# Replacements in a minibinder against a universal stress protein

The binder covered an exposed β-strand of a universal stress protein from Pseudomonadota, together with the helices and loops on either side. This surface was largely hydrophobic, with polar and charged residues around its rim.

Target sequence: MFKHLLLPTDGSSPSEVVNRKALQFAKEQQARVTAIHVVPTFHTLTYRTTMLEDTREEFVAECKAQASKFLTEVERAAQEIGVPCRSLMVTHDHPYEAINDTAAQSGCDLIVMASHGRRGLKGLLLGSETQKVLTHASVPVLVLR

Starting sequence of the 63-residue minibinder: GKLTVSVFESSDTGEPVTRVTYEDDDENLVVVVVRGAYTPFEIEKTDYPRRARNFMRSLQKLQ

Structure prediction before any mutation:
């Protein structure tokens, strides 16, 4: 049914559990996977942190190194399971927009995300980025727990 | 499973869109957003509820 999954990852424990479930699902569908991690622009980084100008480049480099680590872990898991996988690091201030744009531009036919939510009185409460992806998605979104 | 149908206004275009959510027993969701305003009754007349249920059932067999 699905042939190309987009898999956003933020390195959290819920995201890592979902990554393996998504990869196993991709294996059963004989689908390929694009993993994506969104890094904020430099402007957003400097706005959210008070830091000296001379440490700016080191902080940005650390964010990119961490993103590379998250994506490498997904690629490793994909190799173990036997799923074709590539990864993307995208610089953007709004993760949901980057995710939805990448799905369209890469020809993904499914987005797979962690809920990042908790059970509330009226059911599962989704995390704010997951809600934003769902609101703007042009493809189906599978939300896993 | 549980089917939920919600209509809201797109923040980008101002047009109505309908979000259709199917939740299985393990709190996994499959969500589709379609252009237009649709009632739960209209959605239930389509193939979507059956296709969503079958999709989530096949996913559960992988676990």
């Amino acid at each position: 049914m699905f042939k190309h999954l987009l898999l956003p990852t933020d390195g959290s424990s819920p995201s890592e559990v979902v990554n393996r479930k998504a990869l196993q699902f991709a294996k059963e569908q004989q689908a390929r996977v694009t993993a994506i991690h969104v890094v904020p622009t430099f402007h957003t980084l400097t706005y959210r942190t008070t830091m000296l100008e001379d440490t700016r480049e080191e902080f940005v480099a650390e964010c990119k190194a961490q993103a590379s680590k998250f994506l490498t872990e997904v690629e490793r898991a994909a190799q173990e399971i036997g799923v074709p996988c590539r990864s993307l690091m995208v610089t953007h201030d709004h993760p949901y927009e980057a995710i939805n744009d990448t799905a369209a531009q890469s020809g993904c036919d499914l987005i797979v995300m962690a809920s990042h939510g908790r059970r509330g009185l009226k059911g599962l409460l989704l995390g704010s980025e997951t809600q934003k992806v769902l609101t703007h998605a042009s493809v189906p979104v599978l939300v896993l727990r | 499973g549980k089917l939920t149908v919600s209509v809201f206004e797109s923040s980008d275009t101002g047009e109505p869109v309908t979000r259709v959510t199917y939740e299985d027993d393990d709190e996994n969701l499959v969500v589709v957003v379609v252009r237009g305003a649709y009632t739960p009754f209209e959605i239930e007349k389509t193939d979507y509820p059956r296709r969503a249920r079958n999709f989530m059932r096949s996913l559960q067999k992988l676990q």

None of these binders was made or assayed, so every structure and every effect on binding is a prediction. Each mutant was built on and compared with the reference, meaning the best design up to that point, initially the starting sequence.

## 1. V30S+V31E

Both replacements fell in the binder's third strand. Val30 only grazed target Val141 and Leu142, while Val31 rested against target Leu134 and shared a backbone hydrogen bond with Val141. Grafting the pair onto the reference was predicted to loosen its grip greatly.

No reliable bound arrangement emerged. A charge beside Leu134 and the loss of two strand-favoring valines were both plausible causes, and their effects could not be separated.

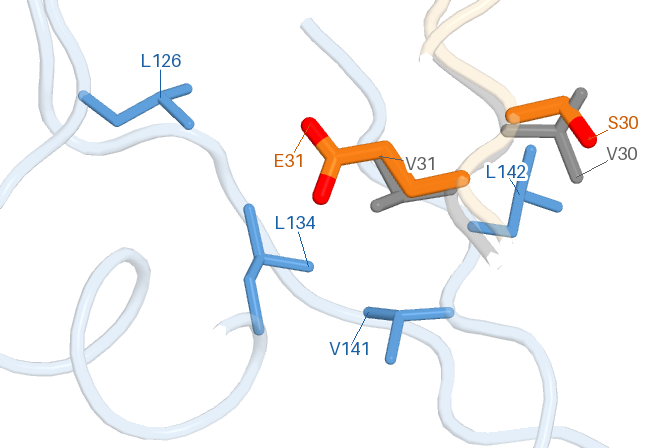
V30S+V31E overlaid on the reference pose near target Leu126, Leu134, Val141 and Leu142, with old side chains gray, new ones orange and target residues blue. Here and below, any dashes link polar atoms that lie close in one sampled model; the discussion ignores those that don't recur across predictions.

## 2. L29G

Leu29, in the same binder strand, lay against target Leu124, Leu126 and Val143 and paired with the Val143 backbone. Predicted affinity after L29G stood far below that of the reference.

The mutant could not be placed with confidence. Glycine can still form backbone hydrogen bonds, so the likely costs were lost hydrophobic burial and a more flexible strand.

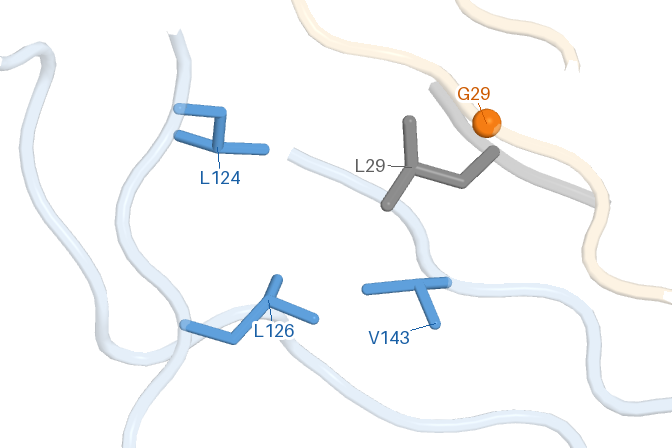
L29G overlaid on the reference pose beside target Leu124, Leu126 and Val143.

## 3. V30K

Binder Val30, in light contact with target Val141 and Leu142, became lysine. The V30K mutant's affinity was estimated to be much lower than that of the reference.

Its position on the target was unresolved. Valine's sparse contacts did not explain so large a loss, though it may have supported the strand's shape in surroundings unsuited to a charge.

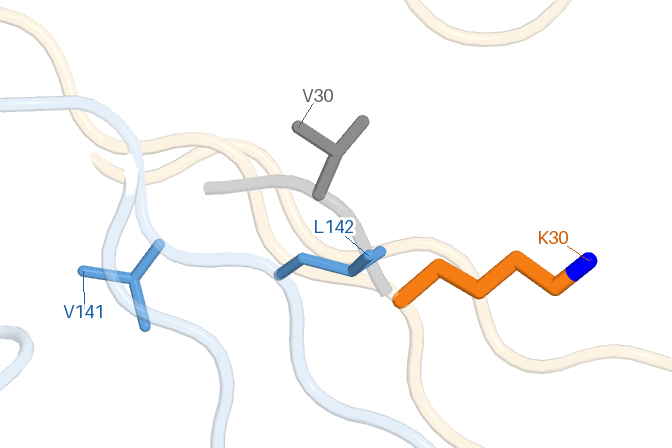
V30K overlaid on the reference pose beside target Val141 and Leu142.

## 4. E27G

Glu27, early in the binder's third strand, formed salt bridges with target Arg119 and Arg145 and also touched Leu124. Introducing E27G into the reference weakened its modelled hold on the target.

No dependable complex was obtained. Glycine removed the charge pairing and added flexibility, apparently with nothing in this background to compensate.

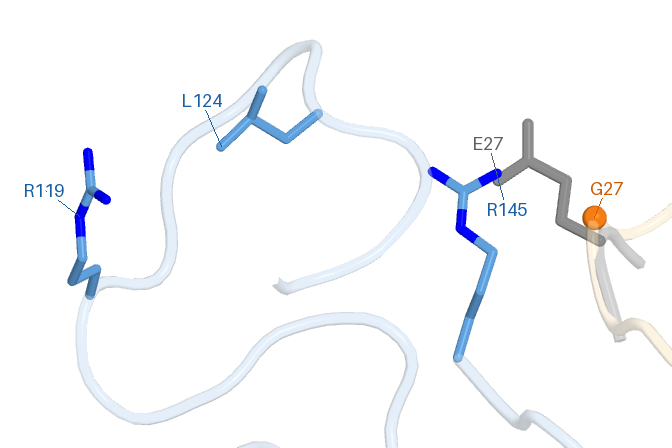
E27G with target Arg119, Leu124 and Arg145.

## 5. N28D

The next binder residue, Asn28, sat against target Leu144 and hydrogen-bonded to the Arg145 backbone. Computed affinity after N28D fell far below that of the reference.

The binding geometry was uncertain. Aspartate matches asparagine in size but is charged and lacks its side-chain hydrogen-bond donor, which suggested that the amide mattered.

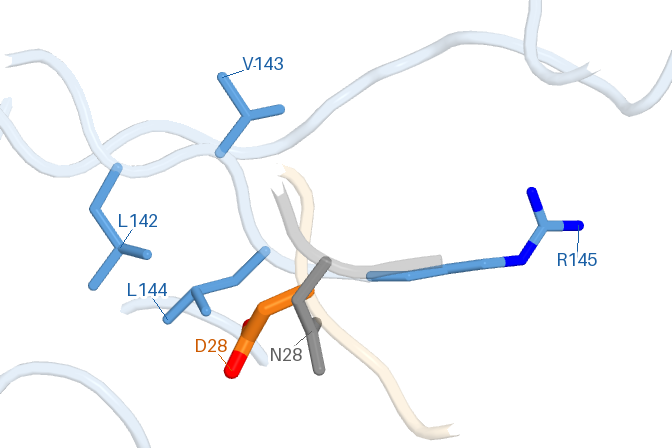
N28D overlaid on the reference pose along target Leu142 through Arg145.

## 6. N28W

Tryptophan next replaced binder Asn28 at its contact with target Leu144 and the Arg145 backbone. The N28W mutant was expected to bind much more weakly than the reference.

Again, no convincing placement was found. The bulky indole probably could not fit where the small amide had reached the target backbone.

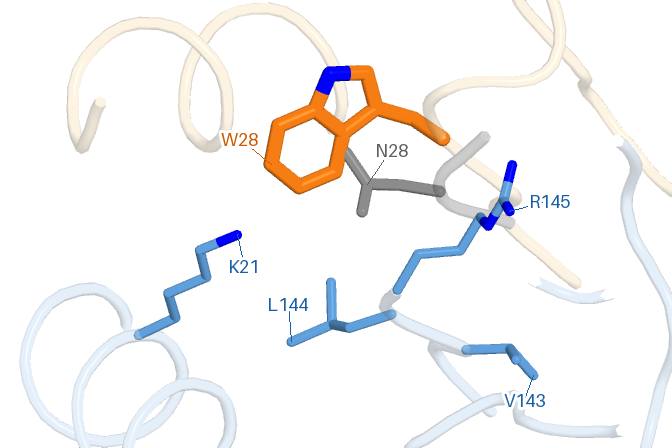
N28W with target Lys21, Val143, Leu144 and Arg145.

## 7. F55L

Phe55, in the binder's second helix, occupied a hydrophobic patch formed by target Phe2, Phe25 and Leu142. Grafting F55L onto the reference was predicted to tighten its grip greatly, and this mutant became the reference.

Leu55 kept the same partners, while binder Leu59 lost contact with target Leu142. The contacts alone did not account for the gain, but a smaller, more adaptable hydrophobic side chain may have fitted more easily against the target's aromatic rings.

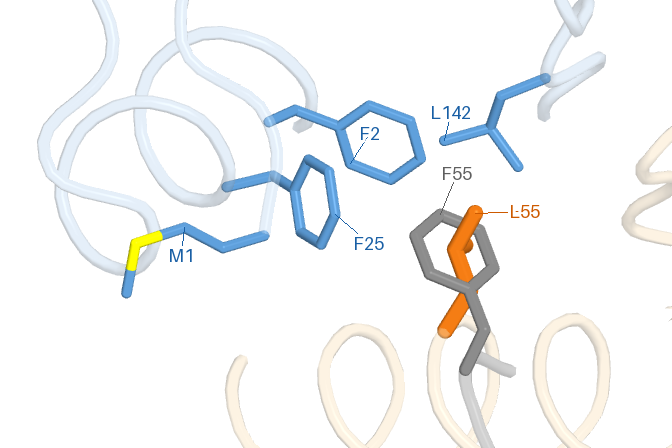
F55L with target Met1, Phe2, Phe25 and Leu142.

## 8. E27G+L59Y

Binder Glu27 still formed salt bridges with target Arg119 and Arg145, and Leu59, in the binder's second helix, leaned on target Leu144. Predicted affinity after E27G+L59Y stood far above that of the reference, and both replacements were carried forward.

Gly27 only brushed target Leu124 and Arg145, whereas Tyr59 spread across target Phe25, Leu142 and Leu144. Binder Leu55 gained target Leu110, though it and binder Met56 both lost Leu142. Farther away, binder Asp12 gained a hydrogen bond to target Tyr96, and binder Arg19 settled against target Leu134.

The broad tyrosine ring was the likelier source of the gain, since E27G alone had been unfavorable in an earlier background. L59Y was never examined alone, however, so the credit belonged to the pair.

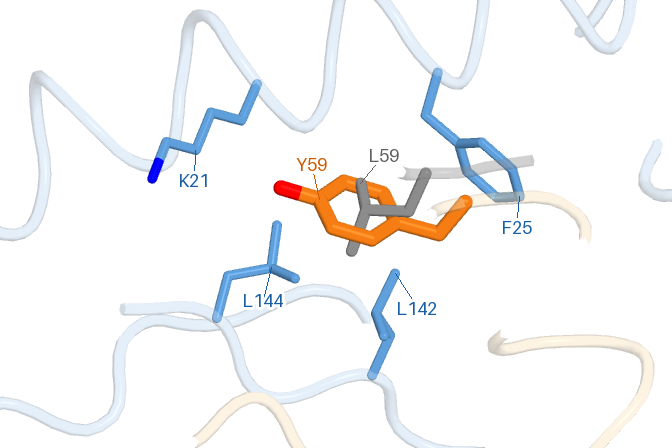
L59Y with target Lys21, Phe25, Leu142 and Leu144.

## 9. G27R+L29I

Binder Gly27 made little contact, while Leu29 nestled among target Leu124, Leu126 and Val143. The G27R+L29I mutant's affinity was estimated to be lower than that of the reference.

Arg27 lay against target Arg145, bringing like charges together. Ile29 kept the backbone bond to Val143 but lost the side-chain packing. Repulsion, the altered branching or both could have been responsible.

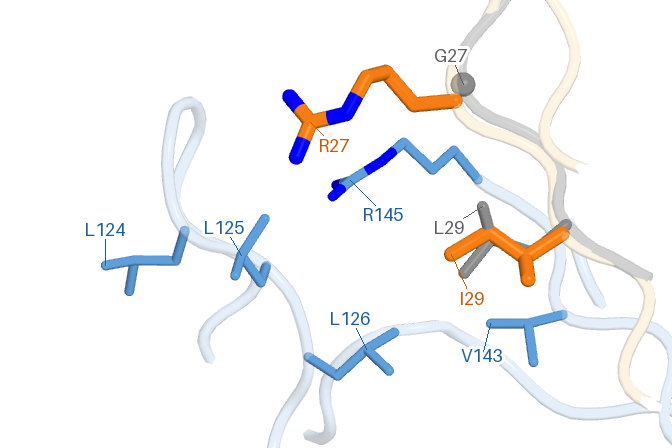
G27R+L29I with target Leu124, Leu126, Val143 and Arg145.

## 10. V31D

Binder Val31 touched target Leu134 and paired with the Val141 backbone. Placing V31D in the reference sharply loosened its computed grip.

Asp31 retained both contacts. Binder Met56 regained target Leu142, while hydrogen bonds from binder Asp12 to target Tyr96 and from binder Arg19 to target Gln131 disappeared. The likely penalty was a carboxylate drawn out of water against a leucine, consistent with the earlier mutant containing V31E.

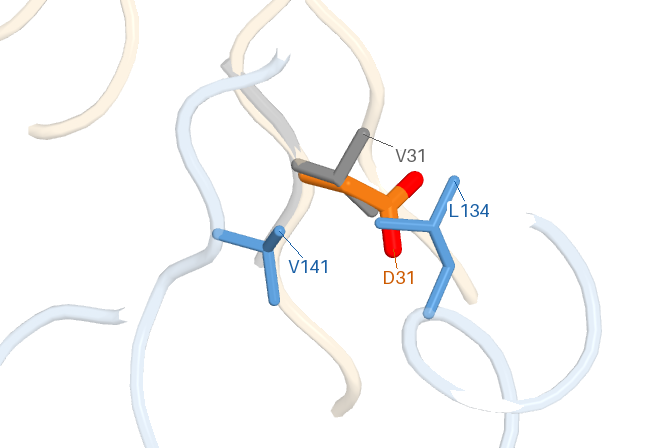
V31D with target Leu134 and Val141.

## 11. L55R

Leu55 on the binder helix was seated against target Phe2, Phe25 and Leu110. Modelled affinity after L55R lay far below that of the reference.

The mutant had no well-defined bound position. This nonpolar patch presumably offered arginine neither enough room nor compensation for burying its charge.

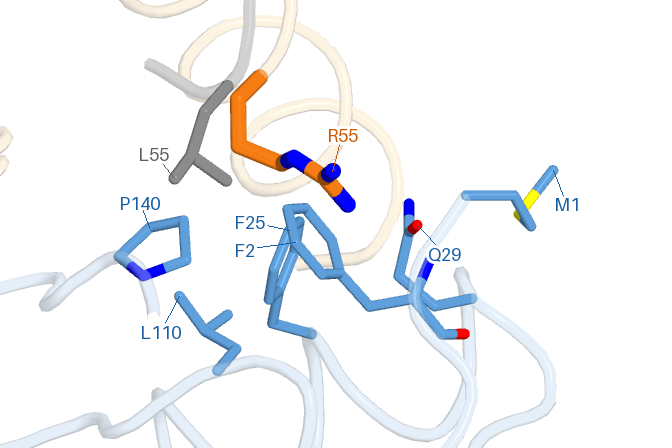
L55R overlaid on the reference pose near target Phe2, Phe25, Gln29 and Leu110.

## 12. D12L+V17T

Asp12, in a binder loop, hydrogen-bonded to target Tyr96 and touched His136. Val17, in the binder's second strand, scarcely reached target Thr135. The D12L+V17T mutant was predicted to have lower affinity than the reference.

Leu12 stayed against His136 without the Tyr96 bond, Thr17 remained marginal, and binder Arg19 lost its bond to target Gln131. These polar contacts were lost with nothing gained in exchange, which may have explained the decline, but neither replacement was isolated.

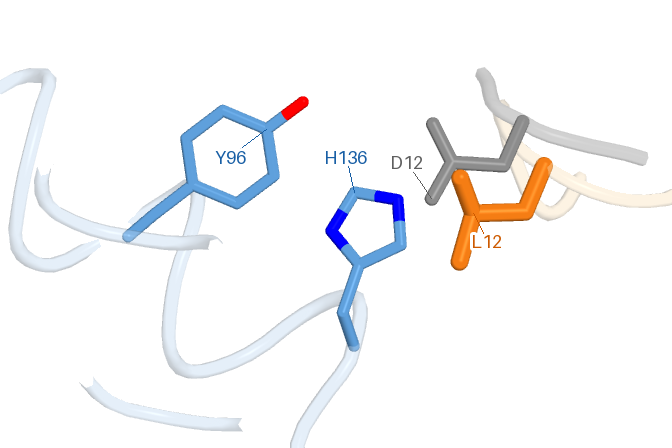
D12L with target Tyr96 and His136.

## 13. V33N

Val33, late in the binder's third strand, only skimmed target Leu134, Thr135 and Ala137, where a helix gives way to a loop. Adding V33N to the reference improved its predicted grip, and the replacement was kept.

Asn33 hydrogen-bonded to the backbone of those same residues, and binder Phe8 came to rest on target Thr135. The amide probably satisfied exposed backbone groups at the helix end, which valine could not do. The gain came despite the loss of the bonds from binder Asp12 and Arg19 to target Tyr96 and Gln131, so neither appeared essential.

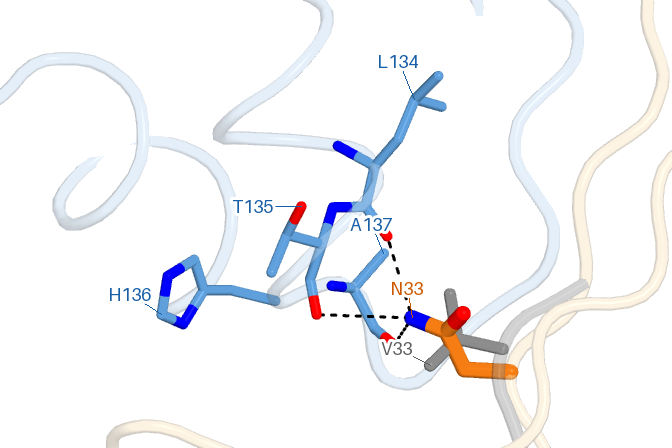
V33N with target Leu134, Thr135, His136 and Ala137.

## 14. N28I

Binder Asn28 still touched target Leu144 and bonded to the Arg145 backbone. Expected affinity after N28I stood below that of the reference.

Ile28 made only glancing contact with target Leu142 through Leu144, although binder Asp12 gained a hydrogen bond to target His136. As with aspartate and tryptophan, the missing amide was the simplest explanation.

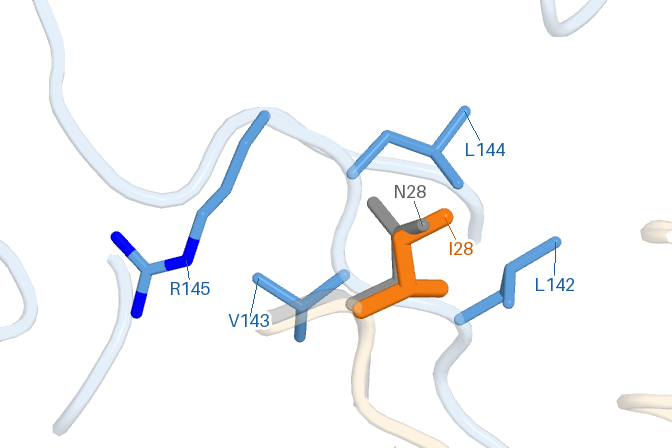
N28I along target Leu142 through Arg145.

## 15. E23S

Glu23, in the binder's second strand, had formed a salt bridge with target Arg119 in the starting design, but by now merely grazed target Leu124. The E23S mutant's affinity was estimated to be close to that of the reference, and Glu23 was retained.

Ser23 made no persistent contact. The position seemed to contribute little in this background.

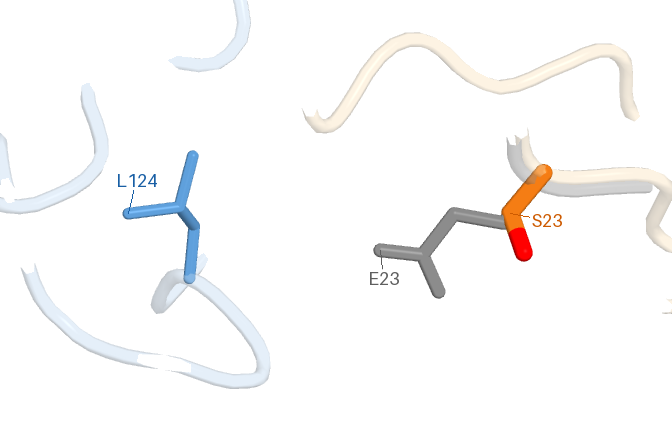
E23S with target Leu124.

## 16. L29P

Binder Leu29 lay against target Leu126 and Val143, still paired with the Val143 backbone. Grafting L29P onto the reference was predicted to weaken its hold severely.

No trustworthy pose resulted. Proline lacks a backbone NH and distorts β-strands, so it probably disrupted the pairing as well as removing leucine's packing.

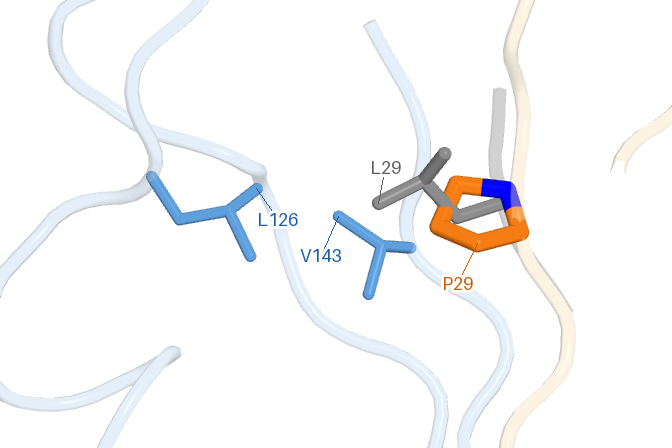
L29P with target Leu126 and Val143.

## 17. F8L+V31I

Phe8, in the binder's first strand, rested on target Thr135, while binder Val31 contacted target Leu134 and the Val141 backbone. Computed affinity after F8L+V31I came out below that of the reference.

Leu8 hardly reached Thr135, Ile31 kept valine's contacts, and binder Arg19 regained its bond to target Gln131. Loss of the ring's packing was the more visible change, but crowding by isoleucine could not be excluded.

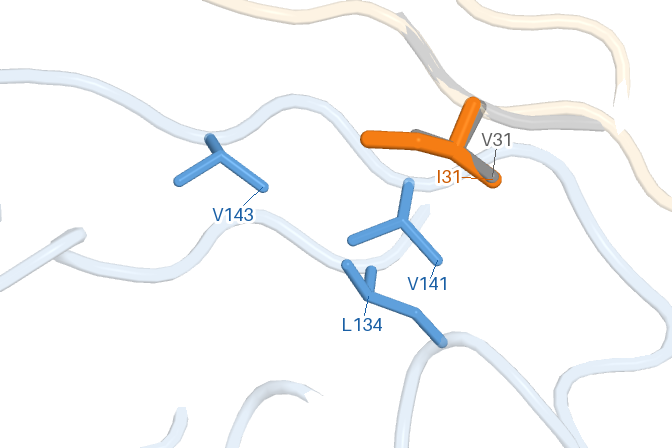
V31I with target Leu134, Val141 and Val143.

## The final design and what the target favors

The best design was mutant 13, which carried E27G+V33N+F55L+L59Y. It was predicted to bind far better than the starting design, and its interface was modelled with confidence.

Final sequence: GKLTVSVFESSDTGEPVTRVTYEDDDGNLVVVNVRGAYTPFEIEKTDYPRRARNLMRSYQKLQ

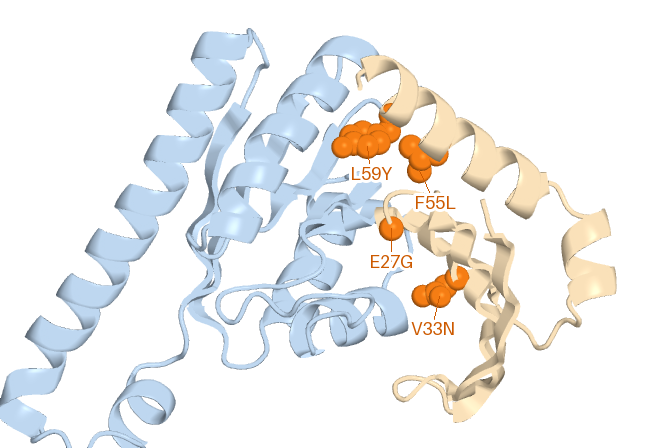
The final complex, with the target pale blue, the binder pale orange and side chains that differ from the start shown as orange spheres.

The predictions favored a binder strand paired with the backbone of target Val141 and Val143. Along it, they preferred Leu29 against target Leu126 and Val143, Val31 against target Leu134, and valine at position 30. Asparagines at binder positions 28 and 33 flanked this hydrophobic stretch, bonding to the target backbone at Arg145 and at the helix end around Thr135.

On the binder helix, they favored leucine at position 55 against target Phe2, Phe25 and Leu110. Tyrosine at 59, favored together with Gly27, spanned target Lys21, Phe25, Leu142 and Leu144. Binder Phe8 appeared worth keeping, whereas the original salt bridges from positions 23 and 27 were dispensable in the final background.

The predictions argued against the charged side chains tried at binder positions 30, 31 and 55, against glycine or proline at 29, and against giving up the amide at 28. More tentatively, they also disfavored a positive charge facing target Arg145.